# Minibinder substitutions against Micromonospora wenchangensis acyl carrier protein

The target is an acyl carrier protein from Micromonospora wenchangensis.

Target sequence: MRDDDGHLGGHHGARAPSRAADRRGRPMTPAEIAALMREVTEVDEIGVDDDFFHAGGKSWDALSLLVILAERSDVKLSLLDVFHTRTPSRLADLIAHRSVTER

Starting binder: NLSESEYERMANRTIKIFIKKRIKKQKKISERDMKIYRFFIADEEEIEEEEEEEVEEEEEDIDRQFDSAMSAIARLAEESAQ

In silico complex, binder last:
Amino acid sequence: MRDDDGHLGGHHGARAPSRAADRRGRPMTPAEIAALMREVTEVDEIGVDDDFFHAGGKSWDALSLLVILAERSDVKLSLLDVFHTRTPSRLADLIAHRSVTER
Amino acid sequence: NLSESEYERMANRTIKIFIKKRIKKQKKISERDMKIYRFFIADEEEIEEEEEEEVEEEEEDIDRQFDSAMSAIARLAEESAQ
Repeated sequence: MRDDDGHLGGHHGARAPSRAADRRGRPMTPAEIAALMREVTEVDEIGVDDDFFHAGGKSWDALSLLVILAERSDVKLSLLDVFHTRTPSRLADLIAHRSVTER
Repeated sequence: NLSESEYERMANRTIKIFIKKRIKKQKKISERDMKIYRFFIADEEEIEEEEEEEVEEEEEDIDRQFDSAMSAIARLAEESAQ
């Protein structure tokens, strides 16, 4: 008695797993950055266009912010980046720009 | 006259100096400050603790000096980029 293998039972296509999301730094929104800034400074009134330092943020708070951002993003940031962008909106733009064009 | 990378190195050196000053002043290191230390310092080597000497410099003065130093470096870096 012979098995009916006319179907070519040795051929099986396996779907390769998708992995696209692992390669990119995830962009952060201005609202997310403002929330982090409020958290590290404990200042409730930091909006997306507010200057982090004028609102009461200190350089130590900016270091805490950098640690959190490094955990959540592939993009390398420095303390000078925070001083130069100053606001959540501008920092979000910088992160997005670096995640697309500079690696 | 300095390049962008040179200002980044100045900033990093300043950051490390002030982290060490702040940690050395504290008898009980906060979890926040330990995270900062681990992120910016600890990859170099684990500490060589020298004998502790109590410097009665106020924490507020250290933080103010840090703010002033970083603001100056950031301003110079921005002016140099024009």

All structures and changes in binding described here are computed predictions, not measurements.

## Candidate 1: R22K and F66V

In the starting binder, R22 on helix 1 rests against target W60, and F66 on helix 3 nestles among target S59, W60, L63 and L79. If R22K and F66V are introduced, binding is predicted to weaken greatly. K22 still meets W60, but V66 reaches only S59. Valine is probably too short for this hydrophobic patch, though neither substitution is tested alone.

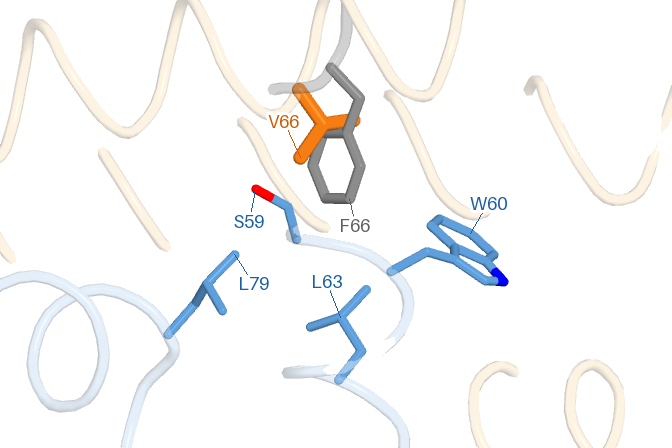
F66V beside target S59, W60, L63 and L79, with the old side chain gray, the new one orange and target residues blue. In every panel, a dashed line is a polar contact in that particular model; some don't hold up in repeat predictions, and the text doesn't count them.

## Candidate 2: I36W and F66H

Binder I36, on helix 2, touches target W60, L63 and S64, sharing the first two with binder F66. Together, I36W and F66H sharply weaken predicted binding. No reliable bound structure emerges, so the new contacts are unknown. Tryptophan may crowd the site, and histidine may be too polar for it.

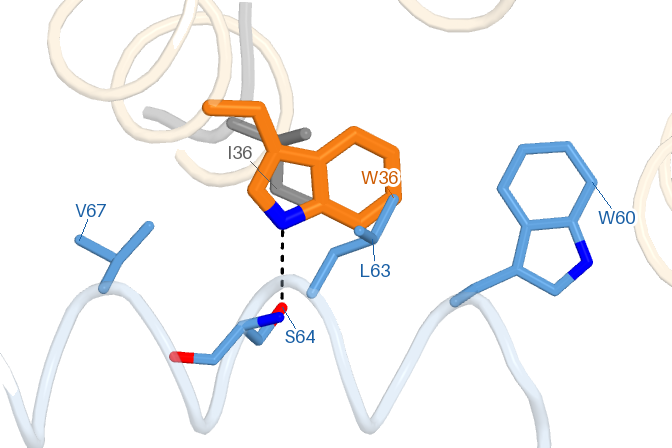
I36W with target W60, L63, S64 and V67.

## Candidate 3: F66L and S71D

Binder F66 fills the hydrophobic patch, while S71, farther along helix 3, grazes target F83. Per the model, F66L with S71D probably lowers affinity. L66 keeps only target S59, and D71 brushes target F83 and R86. Leucine is hydrophobic but apparently lacks the ring's reach.

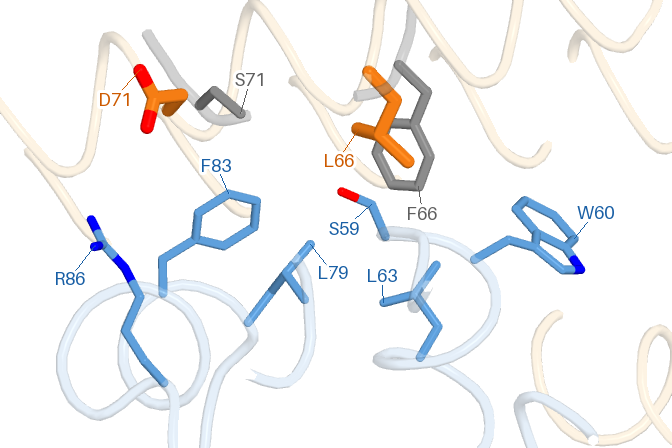
F66L and S71D with target S59, W60, L63, L79, F83 and R86.

## Candidate 4: R22F and F40V

Binder R22 leans on target W60, and F40 on helix 2 covers target L63 and L66. With R22F and F40V, binding is expected to become much weaker. F22 retains W60, but V40 has no stable partner, and binder I19 loses target L63. Shrinking position 40 likely leaves a gap in the nonpolar interface.

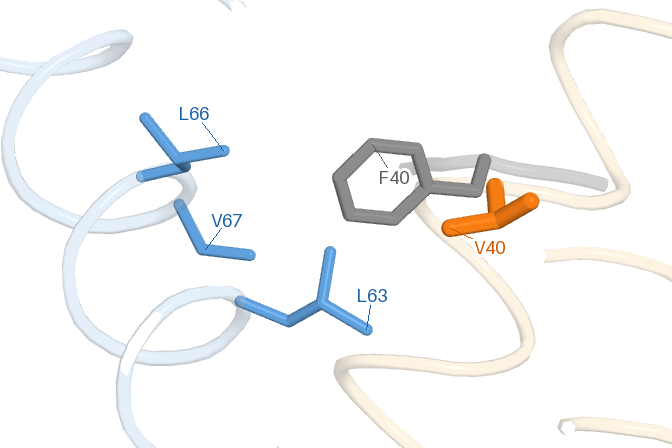
F40V with target L63, L66 and V67.

## Candidate 5: E8A and F66L

Binder E8, on helix 1, hydrogen-bonds to target S78 and touches L80, close to the target's like-charged D81. Binder F66 occupies the hydrophobic patch. E8A with F66L greatly weakens modelled binding. A8 only skims L80, and L66 meets target S59 and W60 but misses L63 and L79. The lost contacts seem to outweigh any relief from charge repulsion.

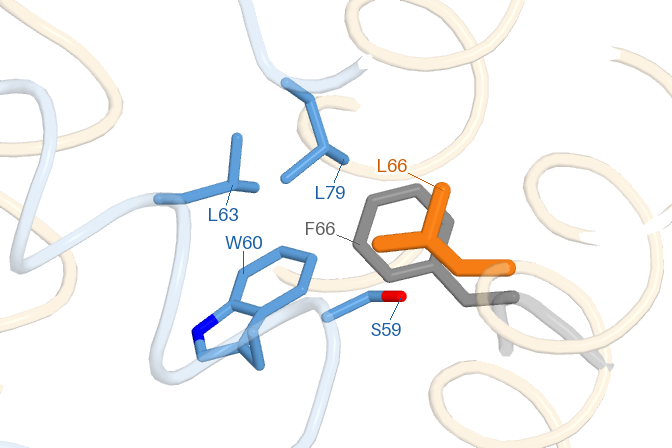
F66L with target S59, W60, L63 and L79.

## Candidate 6: A11R and D63S

Binder A11 on helix 1 sits against target L80, while D63 on helix 3 touches and hydrogen-bonds to target W60. The model suggests that A11R with D63S lowers affinity substantially. R11 finds no lasting contact, S63 only grazes target K58, and binder E8 disengages. Arginine may be too bulky here, and serine too short to reach W60.

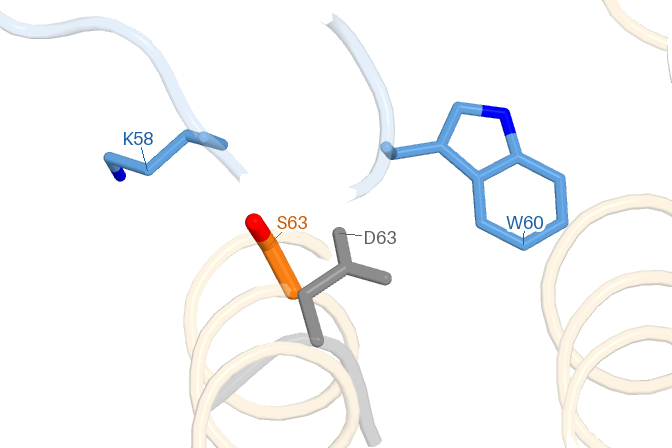
D63S with target K58 and W60.

## Candidate 7: F40Y and A77G

Binder F40 covers target L63 and L66, and A77 on helix 3 brushes target H84. If F40Y and A77G are introduced, predicted binding weakens. Y40 keeps only L63, while binder G77 and E8 lose touch with the target. The added hydroxyl may suit the leucines poorly, and glycine may loosen the helix.

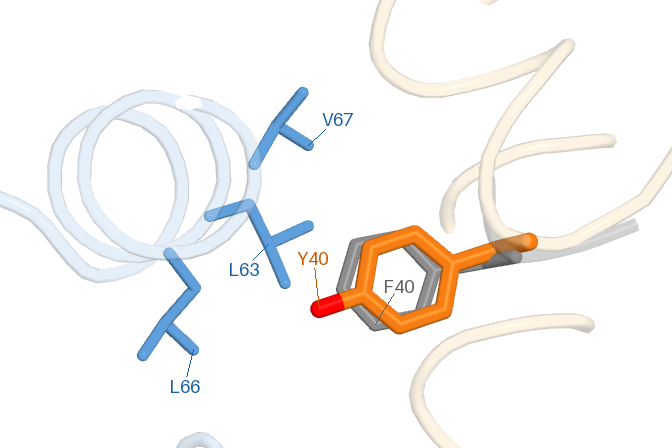
F40Y with target L63, L66 and V67.

## Candidate 8: K28R and I62L

Neither binder K28, in a loop, nor I62, on helix 3, consistently touches the target. K28R with I62L leaves predicted binding about the same. The new side chains also stay off the target, which probably explains why these conservative changes matter little. The starting binder remains the running best.

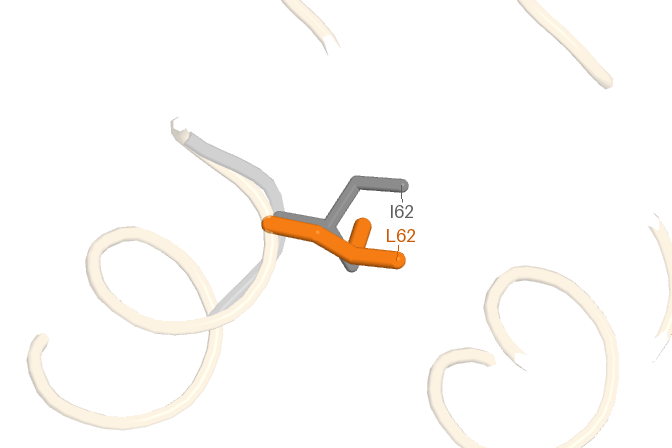
I62L, with no target residue near enough to draw.

## Candidate 9: E58S and S71E

Binder E58 lies in a loop without a stable target partner, and S71 grazes target F83. Per the model, E58S with S71E probably boosts affinity. S58 remains unengaged and E71 still only grazes F83, so the contacts do not explain the gain. Both substitutions carry forward in the new running best.

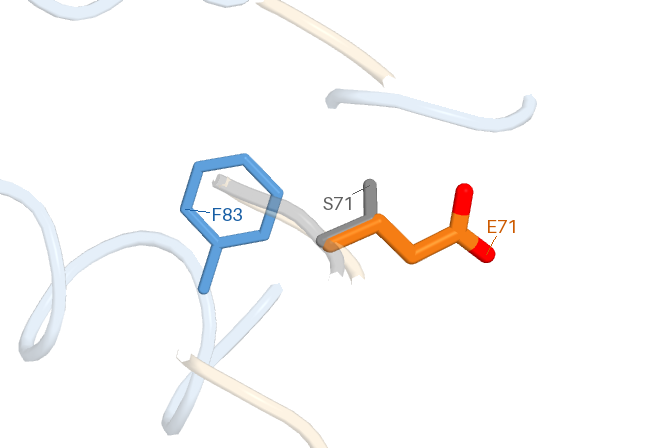
S71E with target F83.

## Candidate 10: D67E and E78A

On binder helix 3, D67 touches target K58 and hydrogen-bonds to the backbone and side chain of target S59, while E78 rests on target H84. With D67E and E78A, binding is expected to weaken. E67 touches S59 without either hydrogen bond, and A78 hardly reaches H84. Glutamate's extra methylene may misplace the carboxylate.

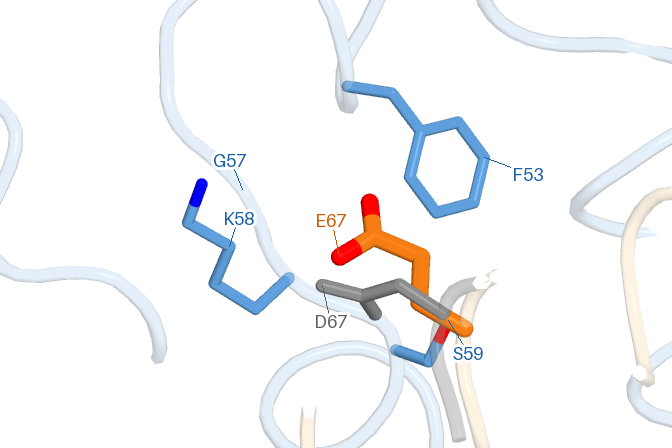
D67E with target F53, G57, K58 and S59.

## Candidate 11: I47L and D67E

Binder loop residue I47 has no regular target contact, whereas D67 engages target K58 and S59. I47L with D67E weakens computed binding. L47 stays unengaged, and E67 keeps both S59 hydrogen bonds but loses K58. Aspartate's compact fit may therefore matter beyond the bonds themselves.

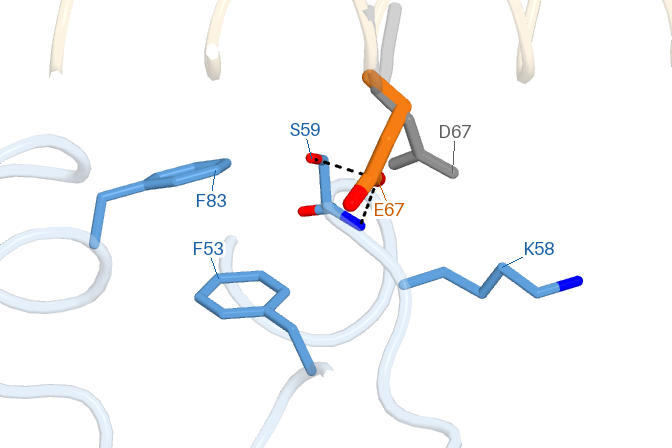
D67E with target F53, K58, S59 and F83.

## Candidate 12: Q26M and A77S

In the running best, neither loop residue Q26 nor A77 on helix 3 holds a target contact. The model indicates that Q26M with A77S probably raises affinity. M26 stays off the target, S77 lightly meets target L80 and H84, and binder M70 gains contact with L80. Helix 3 may settle more snugly, though neither substitution can be credited alone. Both join the running best.

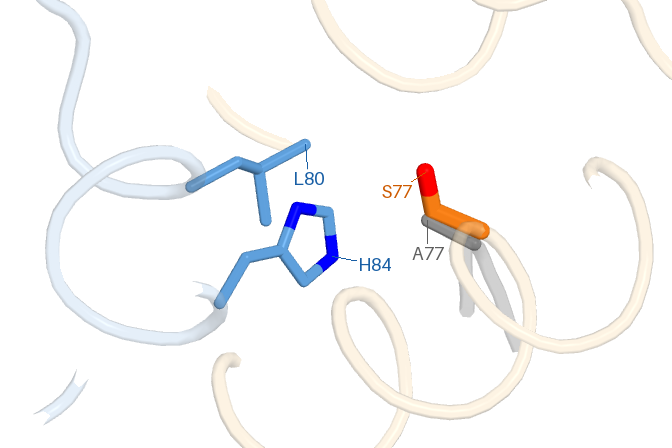
A77S with target L80 and H84.

## Candidate 13: F18Y and Y37K

Binder F18 on helix 1 and Y37 on helix 2 lack stable target contacts. If F18Y and Y37K are introduced, binding is predicted to weaken. K37 stays unengaged, but Y18 meets target S59, W60 and L63, and binder M26 reaches W60. Binder F66 loses W60 and L63, and D67 loses its bond to the S59 backbone. Y18 appears to displace more useful contacts.

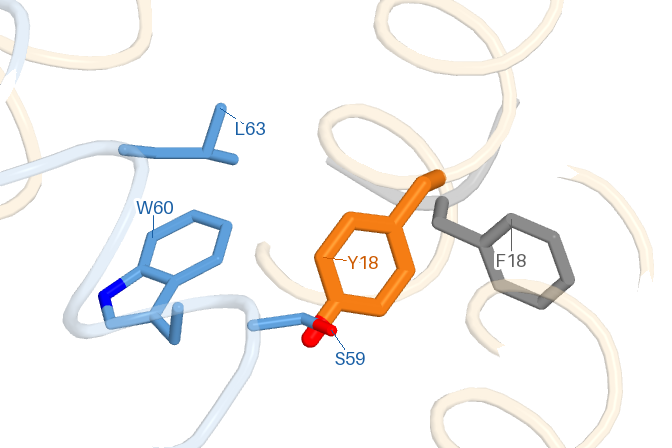
F18Y with target S59, W60 and L63.

## Candidate 14: D67E and S80A

Binder D67 holds target K58 and S59, while S80, late in helix 3, has no lasting partner. D67E with S80A weakens modelled binding. A80 remains unengaged, and E67 only skims target F53, S59 and F83. Binder F18 moves onto target S59, W60 and L63 as F66 loses W60, suggesting that the interface shifts without its polar anchor.

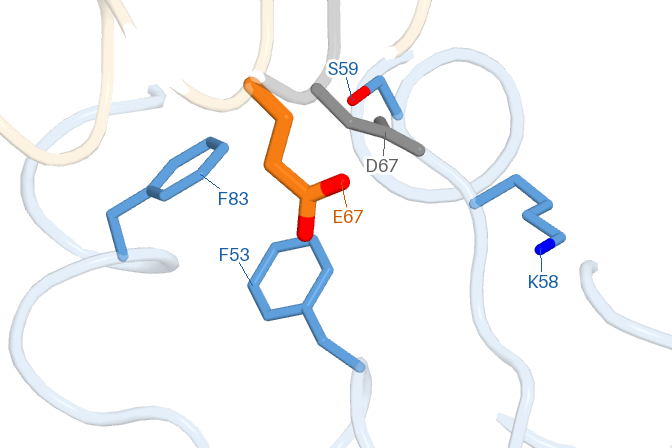
D67E with target F53, K58, S59 and F83.

## Candidate 15: I47L and D67E

This pair recurs on the current running best, where I47 is off the target and D67 engages target K58 and S59. Per the model, it probably lowers affinity. L47 gains nothing, and E67 keeps only the side-chain bond to S59. Binder F18 takes over target W60 and L63 from F66, so the longer acid may disturb neighbouring packing.

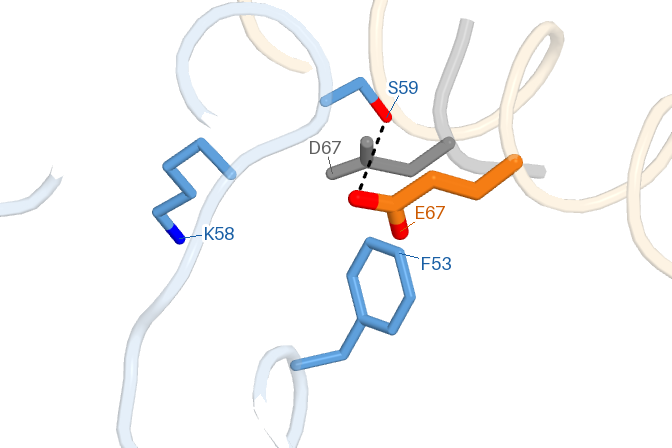
D67E with target F53, K58 and S59.

## Candidate 16: F18Y and D67E

Binder F18 has no consistent target partner, and D67 grips target K58 and S59. With F18Y and D67E, binding is expected to weaken. Y18 contacts target S59, W60 and L63 and hydrogen-bonds to the W60 backbone. However, binder E67 makes only glancing contacts, F66 loses W60, and E8 loses its bond to target S78. The gains apparently cannot offset these losses.

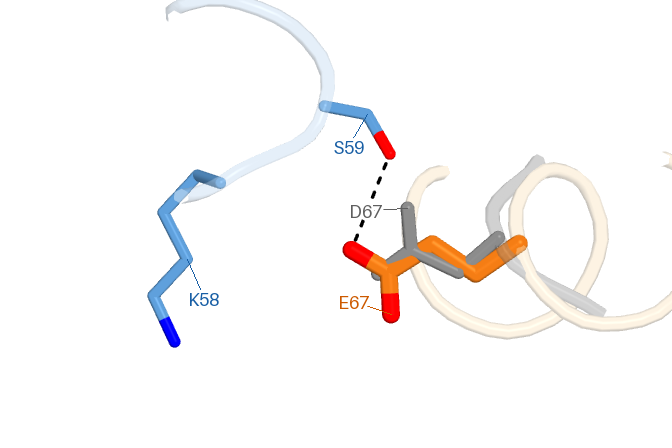
D67E with target K58 and S59, the old binder overlaid on the new pose.

## Candidate 17: S3T and D67E

Binder S3 sits in a loop without regular target contact, while D67 meets target K58 and S59. S3T with D67E weakens predicted binding. T3 stays unengaged, and E67 merely brushes target K58, S59 and F83. Binder F18 again moves in, F66 loses target W60, and E8 loses target S78. Every pairing with D67E fares worse, making it the likely cause.

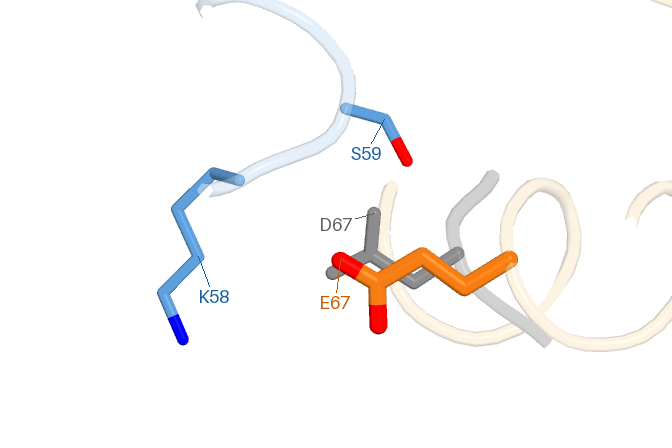
D67E with target K58 and S59.

## Candidate 18: E8A and I19F

On binder helix 1, E8 contacts target S78 and L80, and I19 lies against target W60 and L63. According to the model, E8A with I19F probably lowers affinity sharply. A8 loses the S78 bond and only skims L80, while F19 keeps just W60. Around W60, binder F18 and D63 replace D33 and I36. The larger ring may crowd this region, though E8A could also contribute.

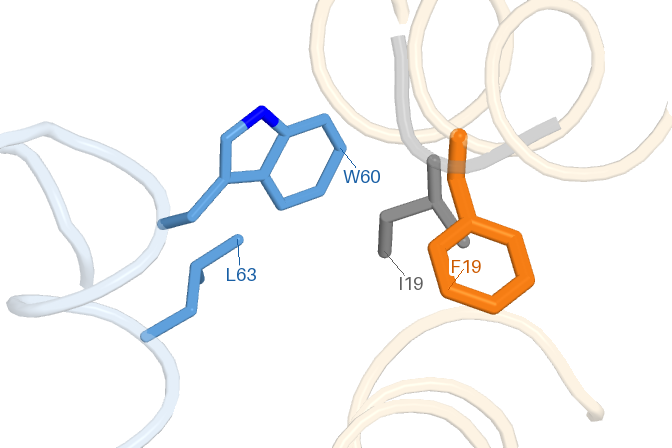
I19F with target W60 and L63.

## The best design and what the target wants

Candidate 12 is the best overall, carrying Q26M, E58S, S71E and A77S. It is predicted to bind better than the starting binder, with a confidently modelled interface.

Final binder: NLSESEYERMANRTIKIFIKKRIKKMKKISERDMKIYRFFIADEEEIEEEEEEEVEESEEDIDRQFDSAMEAIARLSEESAQ

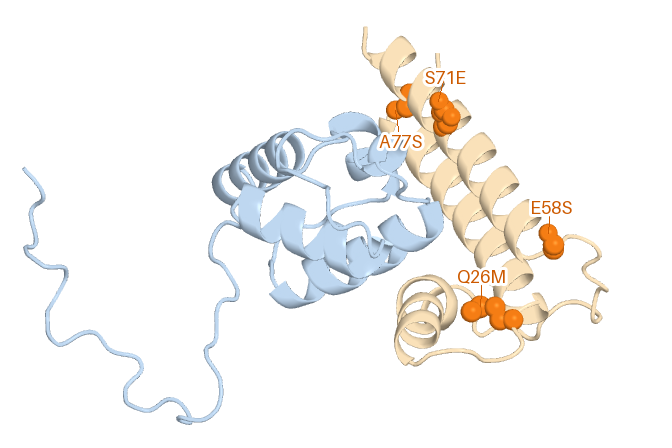
The final complex, with the target pale blue, the binder pale orange and side chains that differ from the start as orange spheres.

The predictions favor closely fitted hydrophobic side chains over target W60, L63, L66 and L79: phenylalanine at binder positions 40 and 66, surrounded by I15, I19 and I36. Binder A11, M70, I73 and A74 extend this nonpolar surface over target L80 and F83, and binder F39 covers target V67 and A70.

At the edges, they favor a short aspartate at binder position 67 against target K58 and S59, and glutamate at position 8 bonding to target S78. The final model also has binder D33 hydrogen-bonded to target W60 and binder K35 in a salt bridge with target E71.

Because substitutions come in pairs, individual effects remain inferences. The predictions argue against smaller or more polar residues at binder positions 40 and 66, extra bulk at 11, 19 and 36, alanine at 8, glutamate at 67, and a tyrosine at 18 that competes with F66. They favor keeping the core intact and adjusting the loops and the rim of the interface.